A helical minibinder against a BolA family regulator from Aliikangiella

The starting design was an 87-residue helical minibinder that laid its first two helices against a BolA family transcriptional regulator from Aliikangiella.

Target sequence: MSTNTIDNQQRIERMTDLLNQSLAPTKLEIIDDSHLHAGHAGAKSGKGHFTVIIQSGQFEGLGRVKQQQLVYQALGDMMQTDIHALVIKIT

Starting design: SEEEIYEELEELLDEIEEVDDVIKEEIGDNEELIELIDQIMVLNTQVMRIGMYSDSEIEFRRELNRKKNEFKRIKERLKRILKRINQ

Backbone model:
């Protein structure tokens, strides 16, 4: 059993808490994409690959870049410590 | 202008998202696509950071051009991989 898998479940819980606290999303799903990268360079960093699917009333009136910036800001330090790559899909 | 910069960034991010979708749909256990999906997800993160942290319009455009060139190479590689898979 890979410790990376256990760590990513904890990362998803932390990401979920941060996004709920900052953006009060009406839809939130965080996908661990590590299965797409097993045994390759991304796994060497010890950080995770995630897709965030999110909808929030706080996105109203903002362009796509600004909406994604709010997500990055909410995740804060995790972007340096825990997340190797992130794709954000706003629905 | 700032509006033009954000429009160019949004266009690139939209194209990257489309490629991410294509790769993930086709990926299975294909080793070449597994390597390529890592590259595209990292590129998406790097492009977002350009919009958040660039110090000047000149630096923004320089970095954006570098990422556009990297993205073009990823698209060309994806095209070749898909051609082989479909033959």
């Amino acid at each position: 059993m890979s410790t990376n898998t256990i760590d990513n479940q904890q990362r998803i819980e932390r990401m979920t808490d941060l996004l709920n606290q900052s953006l009060a999303p009406t839809k939130l799903e965080i996908i661990d994409d590590s299965h797409l990268h097993a045994g390759h360079a991304g796994a060497k960093s010890g950080k995770g690959h995630f897709t965030v699917i999110i909808q929030s009333g706080q996105f109203e009136g903002l362009g796509r870049v600004k909406q994604q910036q709010l997500v990055y800001q909410a995740l804060g330090d995790m972007m340096q410590t825990d997340i190797h790559a992130l794709v954000i899909k706003i629905t | 202008s700032e509006e033009e910069i954000y429009e160019e960034l949004e266009e690139l991010l939209d194209e990257i998202e489309e490629v991410d979708d294509v790769i993930k749909e086709e990926i299975g256990d294909n080793e070449e696509l597994i390597e390529l999906i890592d590259q595209i997800m990292v590129l998406n993160t790097q492009v977002m950071r350009i919009g958040m942290y660039s110090d000047s319009e000149i630096e923004f455009r320089r970095e954006l051009n570098r990422k556009k060139n990297e993205f073009k190479r990823i698209k060309e590689r994806l095209k070749r991989i898909l051609k082989r898979i479909n033959q």

All structures and binding effects described here were computed, and however plausible they look, none was measured.

The binder's first helix ran from Y6, L9 and E10, around the target's V65, to K24 and I27, against the target's L36. Along the way it formed salt bridges with the target's R64, K89 and D33. The second helix placed I34, I37 and D38 by the target's H37 loop, M41 and N44 over its strands, and T45, M48 and M52 against the target helix bearing Q68, Q69 and Y72. All substitutions were in the binder, and each mutant was compared with the reference, the best design up to that point.

The first mutant, I34M/M48V, gave a large predicted gain. Both substitutions lay in the second helix. M34 kept the isoleucine's contact with the target's H40 but, in this model, left H37. V48 packed against the target's Q68, Q69 and Y72 as methionine had, and added a backbone hydrogen bond to Q69. New hydrogen bonds also ran from the binder's Y6, D38 and T45 to the target's Q69, H84 and Y72, respectively, although the binder's N44 and G51 lost theirs. A compact valine may let the helices settle together more snugly, but neither substitution was tested alone. This mutant became the reference.

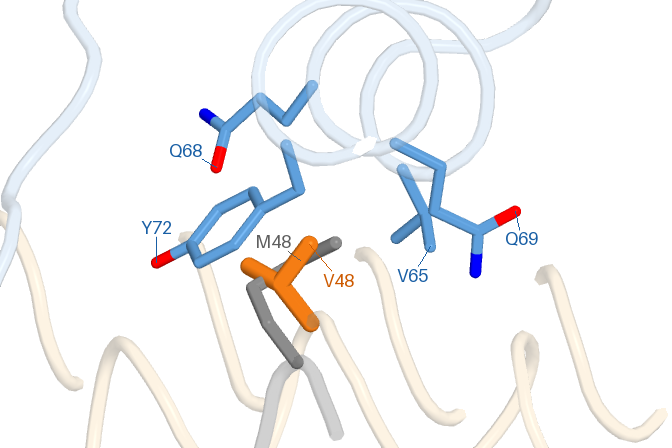
M48V beside the target's V65, Q68, Q69 and Y72, with the old side chain in gray, the new one in orange and target residues in blue. Only one of the repeated predictions is pictured each time, with dashes for its possible hydrogen bonds; a bond that most other predictions lack is treated as absent in the text.

V42E was predicted to bind worse. The valine, in the middle of the second helix, had rested on the target's H84, whereas the glutamate only grazed H84 and A85. The binder's D38 also lost its hydrogen bond to H84. A small nonpolar group probably suits this histidine ring better than a long, charged one that is costly to take out of water.

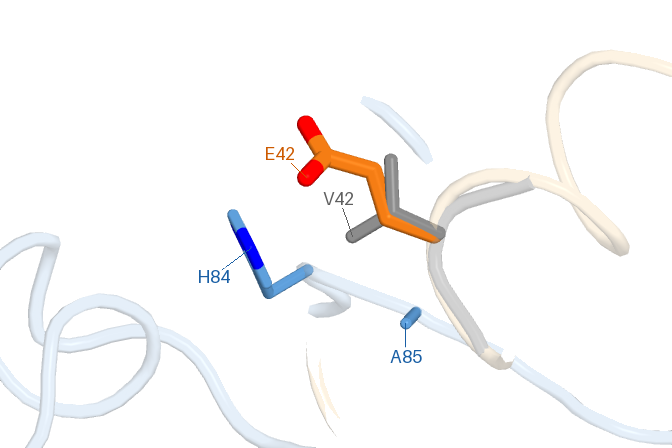
V42E with the target's H84 and A85.

With T45W/G51N, predicted binding was greatly reduced. T45 had packed on the target's Y72 and hydrogen-bonded to both that tyrosine and the backbone of L86. Tryptophan kept the packing and reached the target's M79, but gave up those bonds. N51, farther along the second helix, bonded to the target's Q69, which glycine had scarcely reached, while the binder's Y6 lost its bond to that glutamine. Replacing a small, bonded hydroxyl with a bulky ring seems the likelier problem, though the two effects could not be separated.

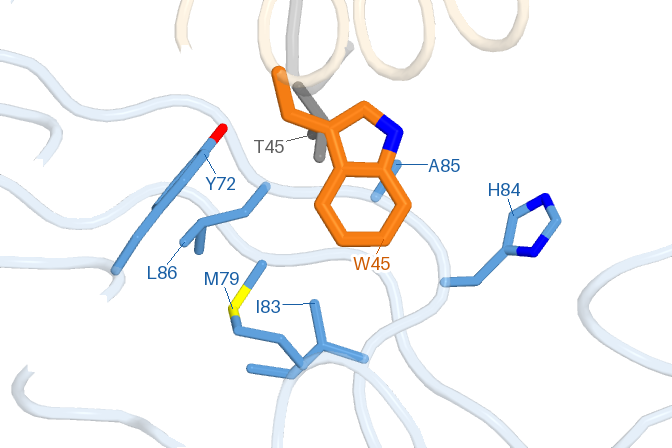
T45W among the target's Y72, M79, H84, A85 and L86.

E31D left predicted binding essentially unchanged. At the start of the second helix, either acid made only glancing contact with the target's H40, so side-chain length presumably mattered little. The bond from the binder's D38 to the target's H84 disappeared without evident cost, and the reference stayed as it was.

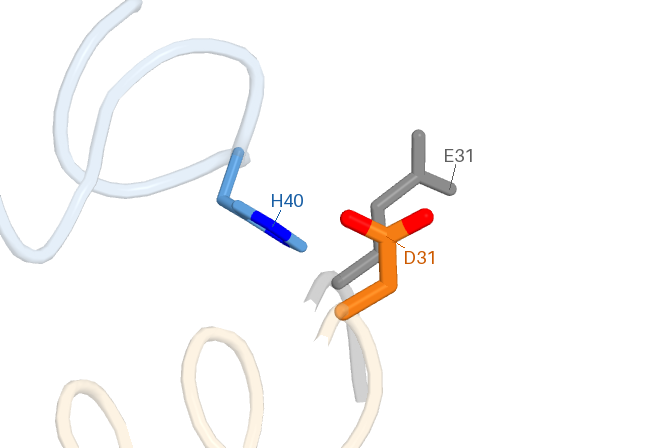
E31D near the target's H40.

I37L was expected to enhance affinity. In the reference, this second-helix isoleucine packed on the target's L36, and leucine covered both L36 and H37. The binder's M41 also gained contact with the target's A85, while D38 stopped packing on the target's H37. Leucine branches farther from the backbone and sits well in helices, which may have let the same nonpolar volume fit better. The new reference carried I34M/I37L/M48V.

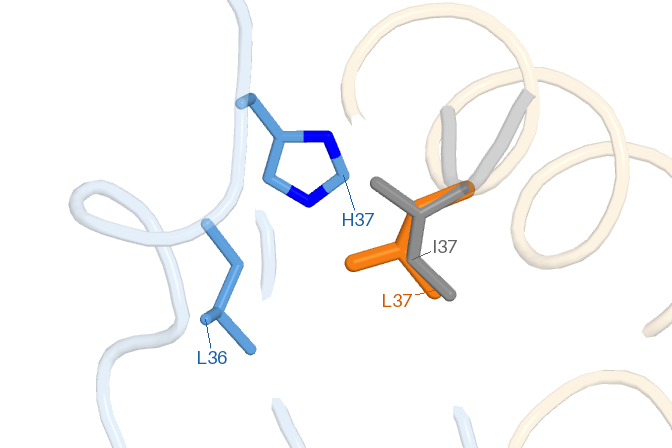
I37L against the target's L36 and H37.

D38T produced a large predicted loss. From the second helix, the aspartate had hydrogen-bonded to the target's H49 and H84, whereas threonine bonded to the target's H37 instead. A carboxylate can accept bonds from histidines on either side, and a short, neutral hydroxyl apparently could not replace it.

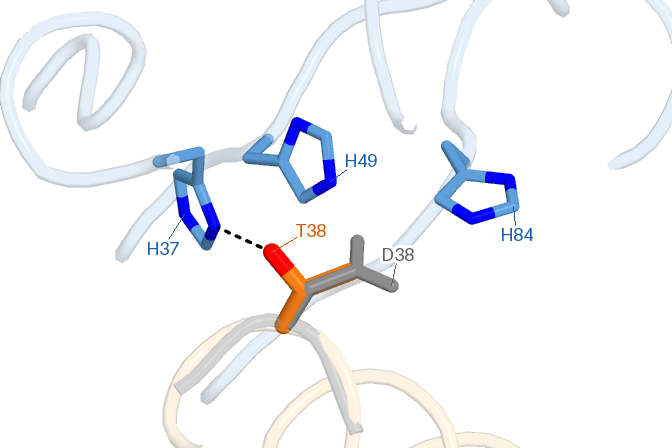
D38T with the target's H37, H49 and H84.

E10N/G51S was predicted to bind worse. E10, in the first helix, had lain across the target's G63, R64 and V65, bonding to the backbone of R64. Asparagine bonded to the backbone of R64 and V65 but lost the packing and the charge. S51 made side-chain and backbone bonds to the target's Q69, while the binder's Y6 and V48 lost theirs to the same residue. The new bonds thus came partly in exchange for old ones, and this mutant alone could not apportion the loss.

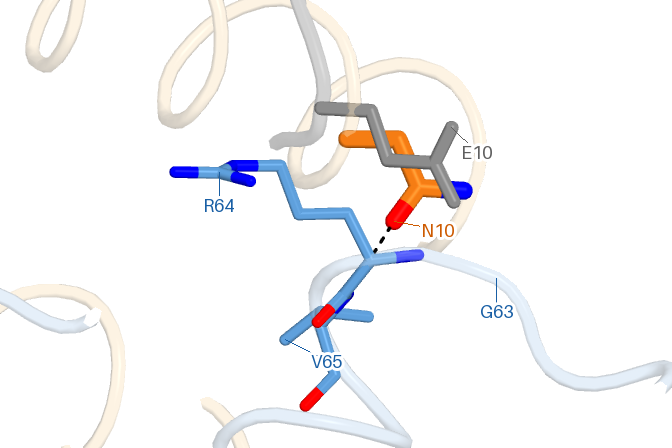
E10N beside the target's G63, R64 and V65.

For D38T/S54A, predicted binding was sharply reduced. T38 again traded the target's H49 and H84 for H37. Position 54, in a binder loop, had no lasting contact with the target as serine or alanine. Since D38T alone had a similar effect, it probably accounted for the result, despite an added salt bridge from the binder's D20 to the target's K89.

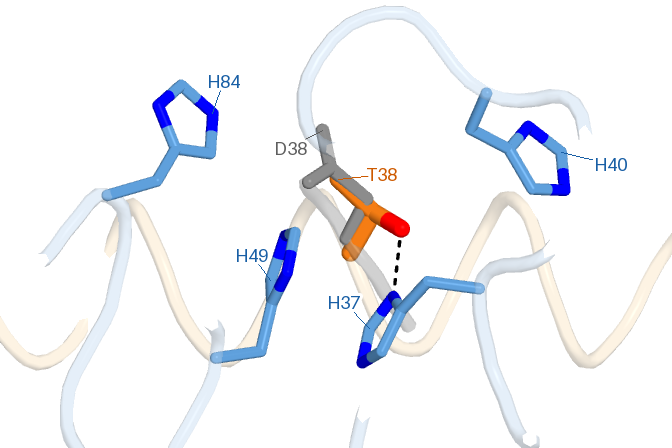
D38T amid the target's H37, H40, H49 and H84.

D21H made no appreciable difference to predicted binding and was not kept. The aspartate, in the first helix, had formed a salt bridge with the target's K89, and histidine found no steady partner. That ion pair was evidently dispensable, perhaps because water competes well for its charges.

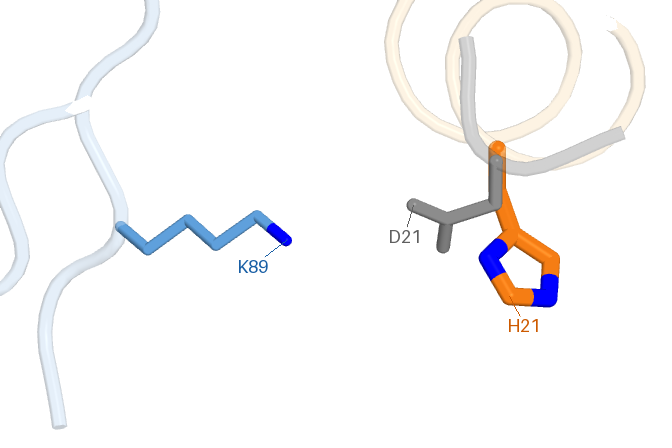
D21H near the target's K89.

D14L was expected to reduce affinity greatly. This first-helix aspartate had formed a salt bridge with the target's R64. Leucine could lie against the arginine but offered nothing to its positive charge. The contrast with D21H suggests that pairing with R64 mattered much more than pairing with K89.

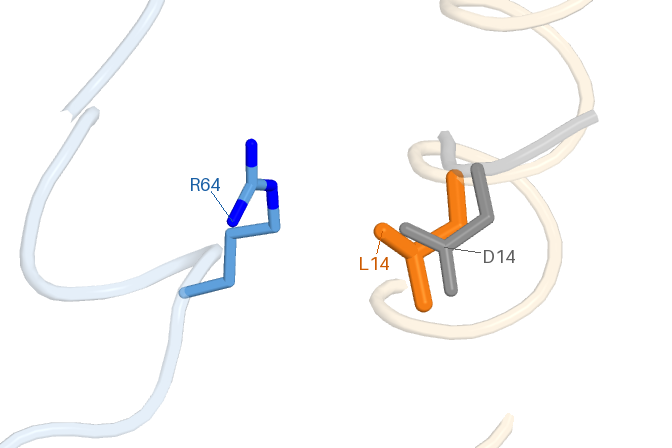
D14L with the target's R64.

E10N alone gave a large predicted loss. Asparagine packed on the target's V65 and bonded to its backbone, but let go of G63 and R64, and the binder's Y6 lost its bond to the target's Q69. Bonds gained by the binder's N44 and R49 did not compensate. Glutamate's charge probably suits this spot, where a target helix begins and backbone amides lie open beside an arginine. The milder result for E10N/G51S suggests that serine had offset part of the loss, although G51S was never tested by itself.

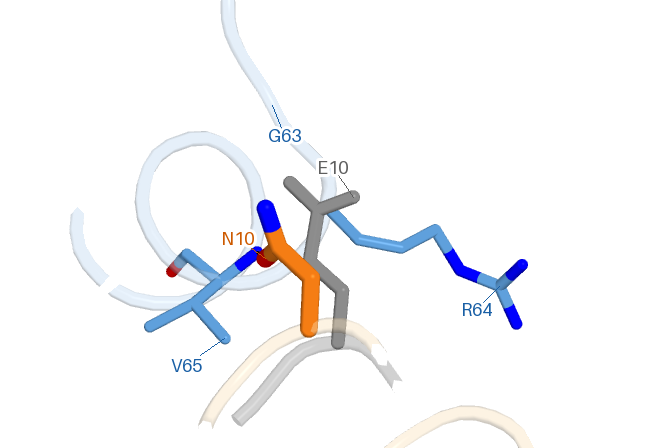
E10N with the target's G63, R64 and V65.

Predicted binding was reduced with E10D. Aspartate packed on the target's G63 and R64 and bonded to the backbone of R64 and V65, but it no longer packed on V65. The bond from the binder's Y6 to the target's Q69 was again missing. The loss was smaller than with asparagine alone, consistent with charge doing part of the job and glutamate's extra length the rest.

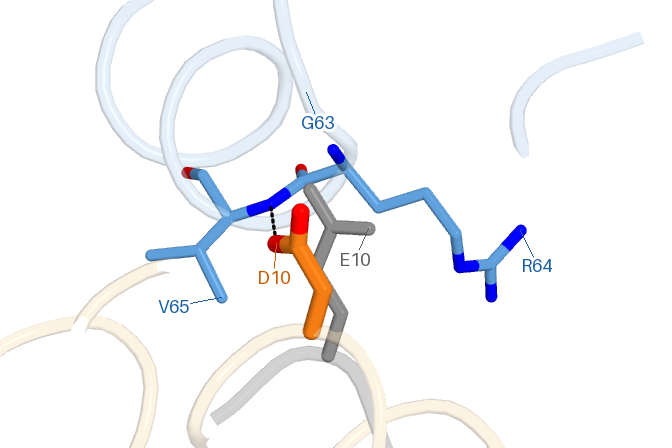
E10D next to the target's G63, R64 and V65.

V42E/F60G was predicted to bind far worse. This time the glutamate both packed on the target's H84, as valine had, and hydrogen-bonded to it. Position 60, in the third helix, made no stable contact with the target before or after, so the contacts did not explain the result. The loss exceeded that seen earlier for V42E, and replacing phenylalanine with glycine may have destabilized the binder's own fold.

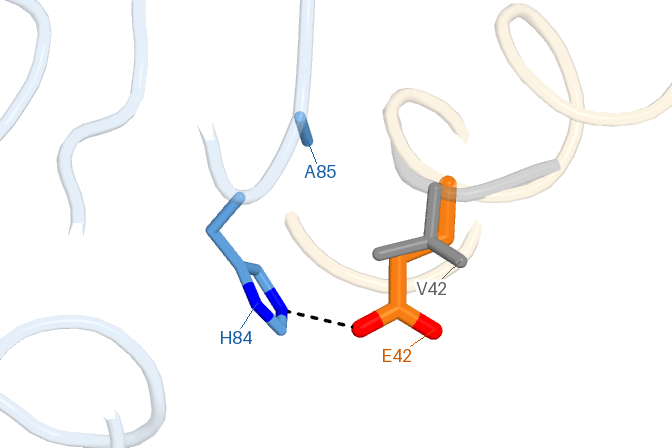
V42E beside the target's H84 and A85.

L13E brought a large predicted loss. The first-helix leucine had only brushed the target's R64, V65 and Q68, while glutamate formed a salt bridge with R64 and a hydrogen bond with Q68. However, the binder's E17 lost its own bridge to R64, T45 its bond to the target's Y72, and V48 its packing on the target's Q69. The new acid seems to have competed with an existing one and unsettled the neighboring helix.

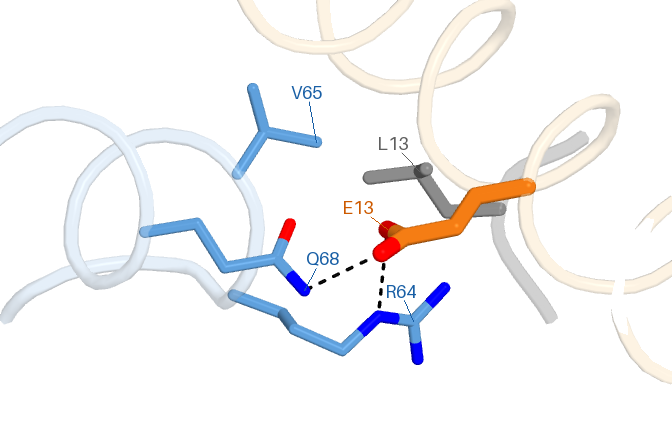
L13E among the target's R64, V65 and Q68.

E35S/D38T was expected to reduce affinity severely. E35, in the second helix, had no consistent target contact, and S35 made a backbone hydrogen bond to the target's H40. T38 packed on H40 and bonded to the target's H37, once more abandoning H49 and H84. Extra contact with this loop apparently could not make up for the aspartate.

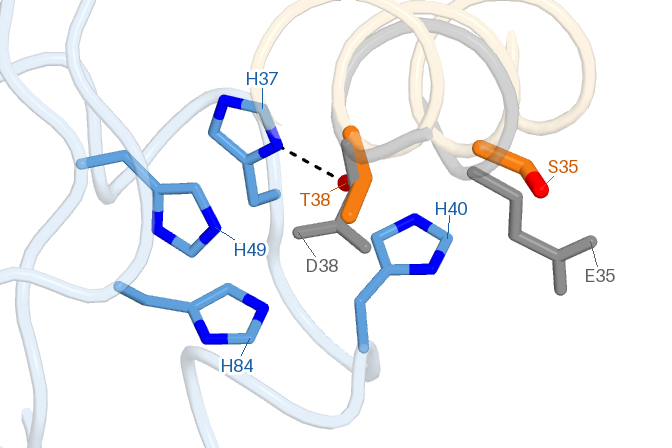
E35S/D38T with the target's H37, H40, H49 and H84.

With E10N/D14L, predicted binding was much reduced, as with each substitution alone. N10 touched the target's G63 and bonded to the backbone of R64 and V65, but no longer packed on either. L14 hardly reached R64, with which the aspartate had been paired. Stripping acids from around this arginine was the probable cause, and a new bridge from the binder's D20 to the target's K89 did not rescue it.

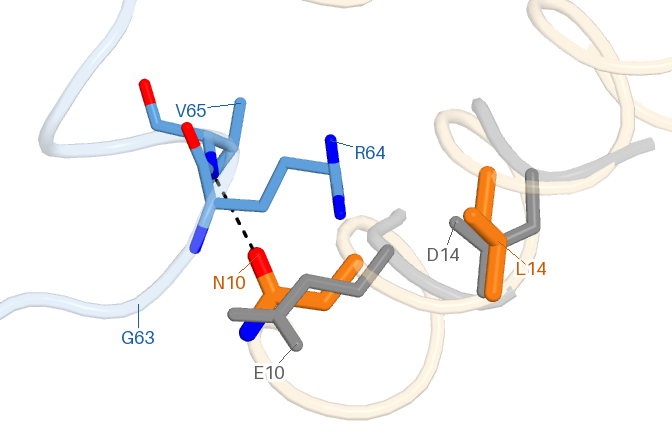
E10N/D14L by the target's G63, R64 and V65.

M34W/D38N was predicted to bind much worse. In the current reference, M34 packed on the target's L36, H37 and A38. Tryptophan kept L36 and H37 and exchanged A38 for H40, while the binder's K24 and I27 came away from L36. N38 retained the bond to the target's H49 but lost H84. Crowding by the ring and removal of the charge were both plausible causes, and they could not be told apart.

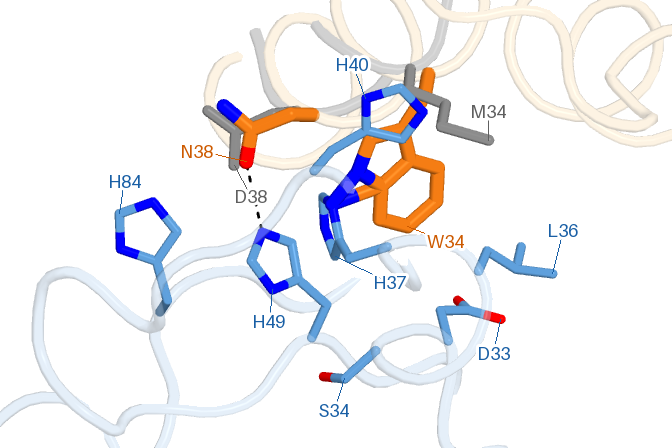
M34W/D38N with the target's L36, H37, H40, H49 and H84.

The best design overall was I34M/I37L/M48V, with a large predicted gain over the start and a confidently modelled interface.

Final design: SEEEIYEELEELLDEIEEVDDVIKEEIGDNEELMELLDQIMVLNTQVVRIGMYSDSEIEFRRELNRKKNEFKRIKERLKRILKRINQ

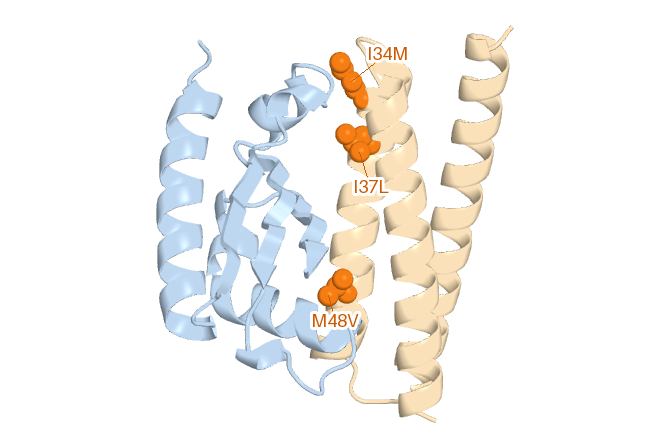
The whole final complex, with the target in pale blue, the binder in pale orange and the side chains that differ from the start as orange spheres.

The predictions favored well-placed acids combined with modestly sized nonpolar side chains. On the binder's first helix, that meant glutamate at 10 against the target's G63 to V65 and aspartate at 14 paired with R64, with leucine retained at 13. On the second helix, they favored aspartate at 38 between the target's H49 and H84, leucine at 37 on L36 and H37, and valine at 42 on H84. Methionine at 34 by the target's H37 loop and valine at 48 against Q68, Q69 and Y72 were supported as a pair, and the threonine at 45, bonded to Y72 and L86, looked worth keeping. Binder positions 21 and 31 tolerated the substitutions tried.

The predictions argued against neutralizing the binder's acids at 10, 14 or 38, shortening the one at 10, or adding glutamate at 13 or 42. Tryptophan at 34 or 45 and glycine at 60 were also suspect, though each was seen only alongside another substitution. Throughout, a new hydrogen bond or salt bridge was a poor guide to predicted affinity when it displaced an established contact.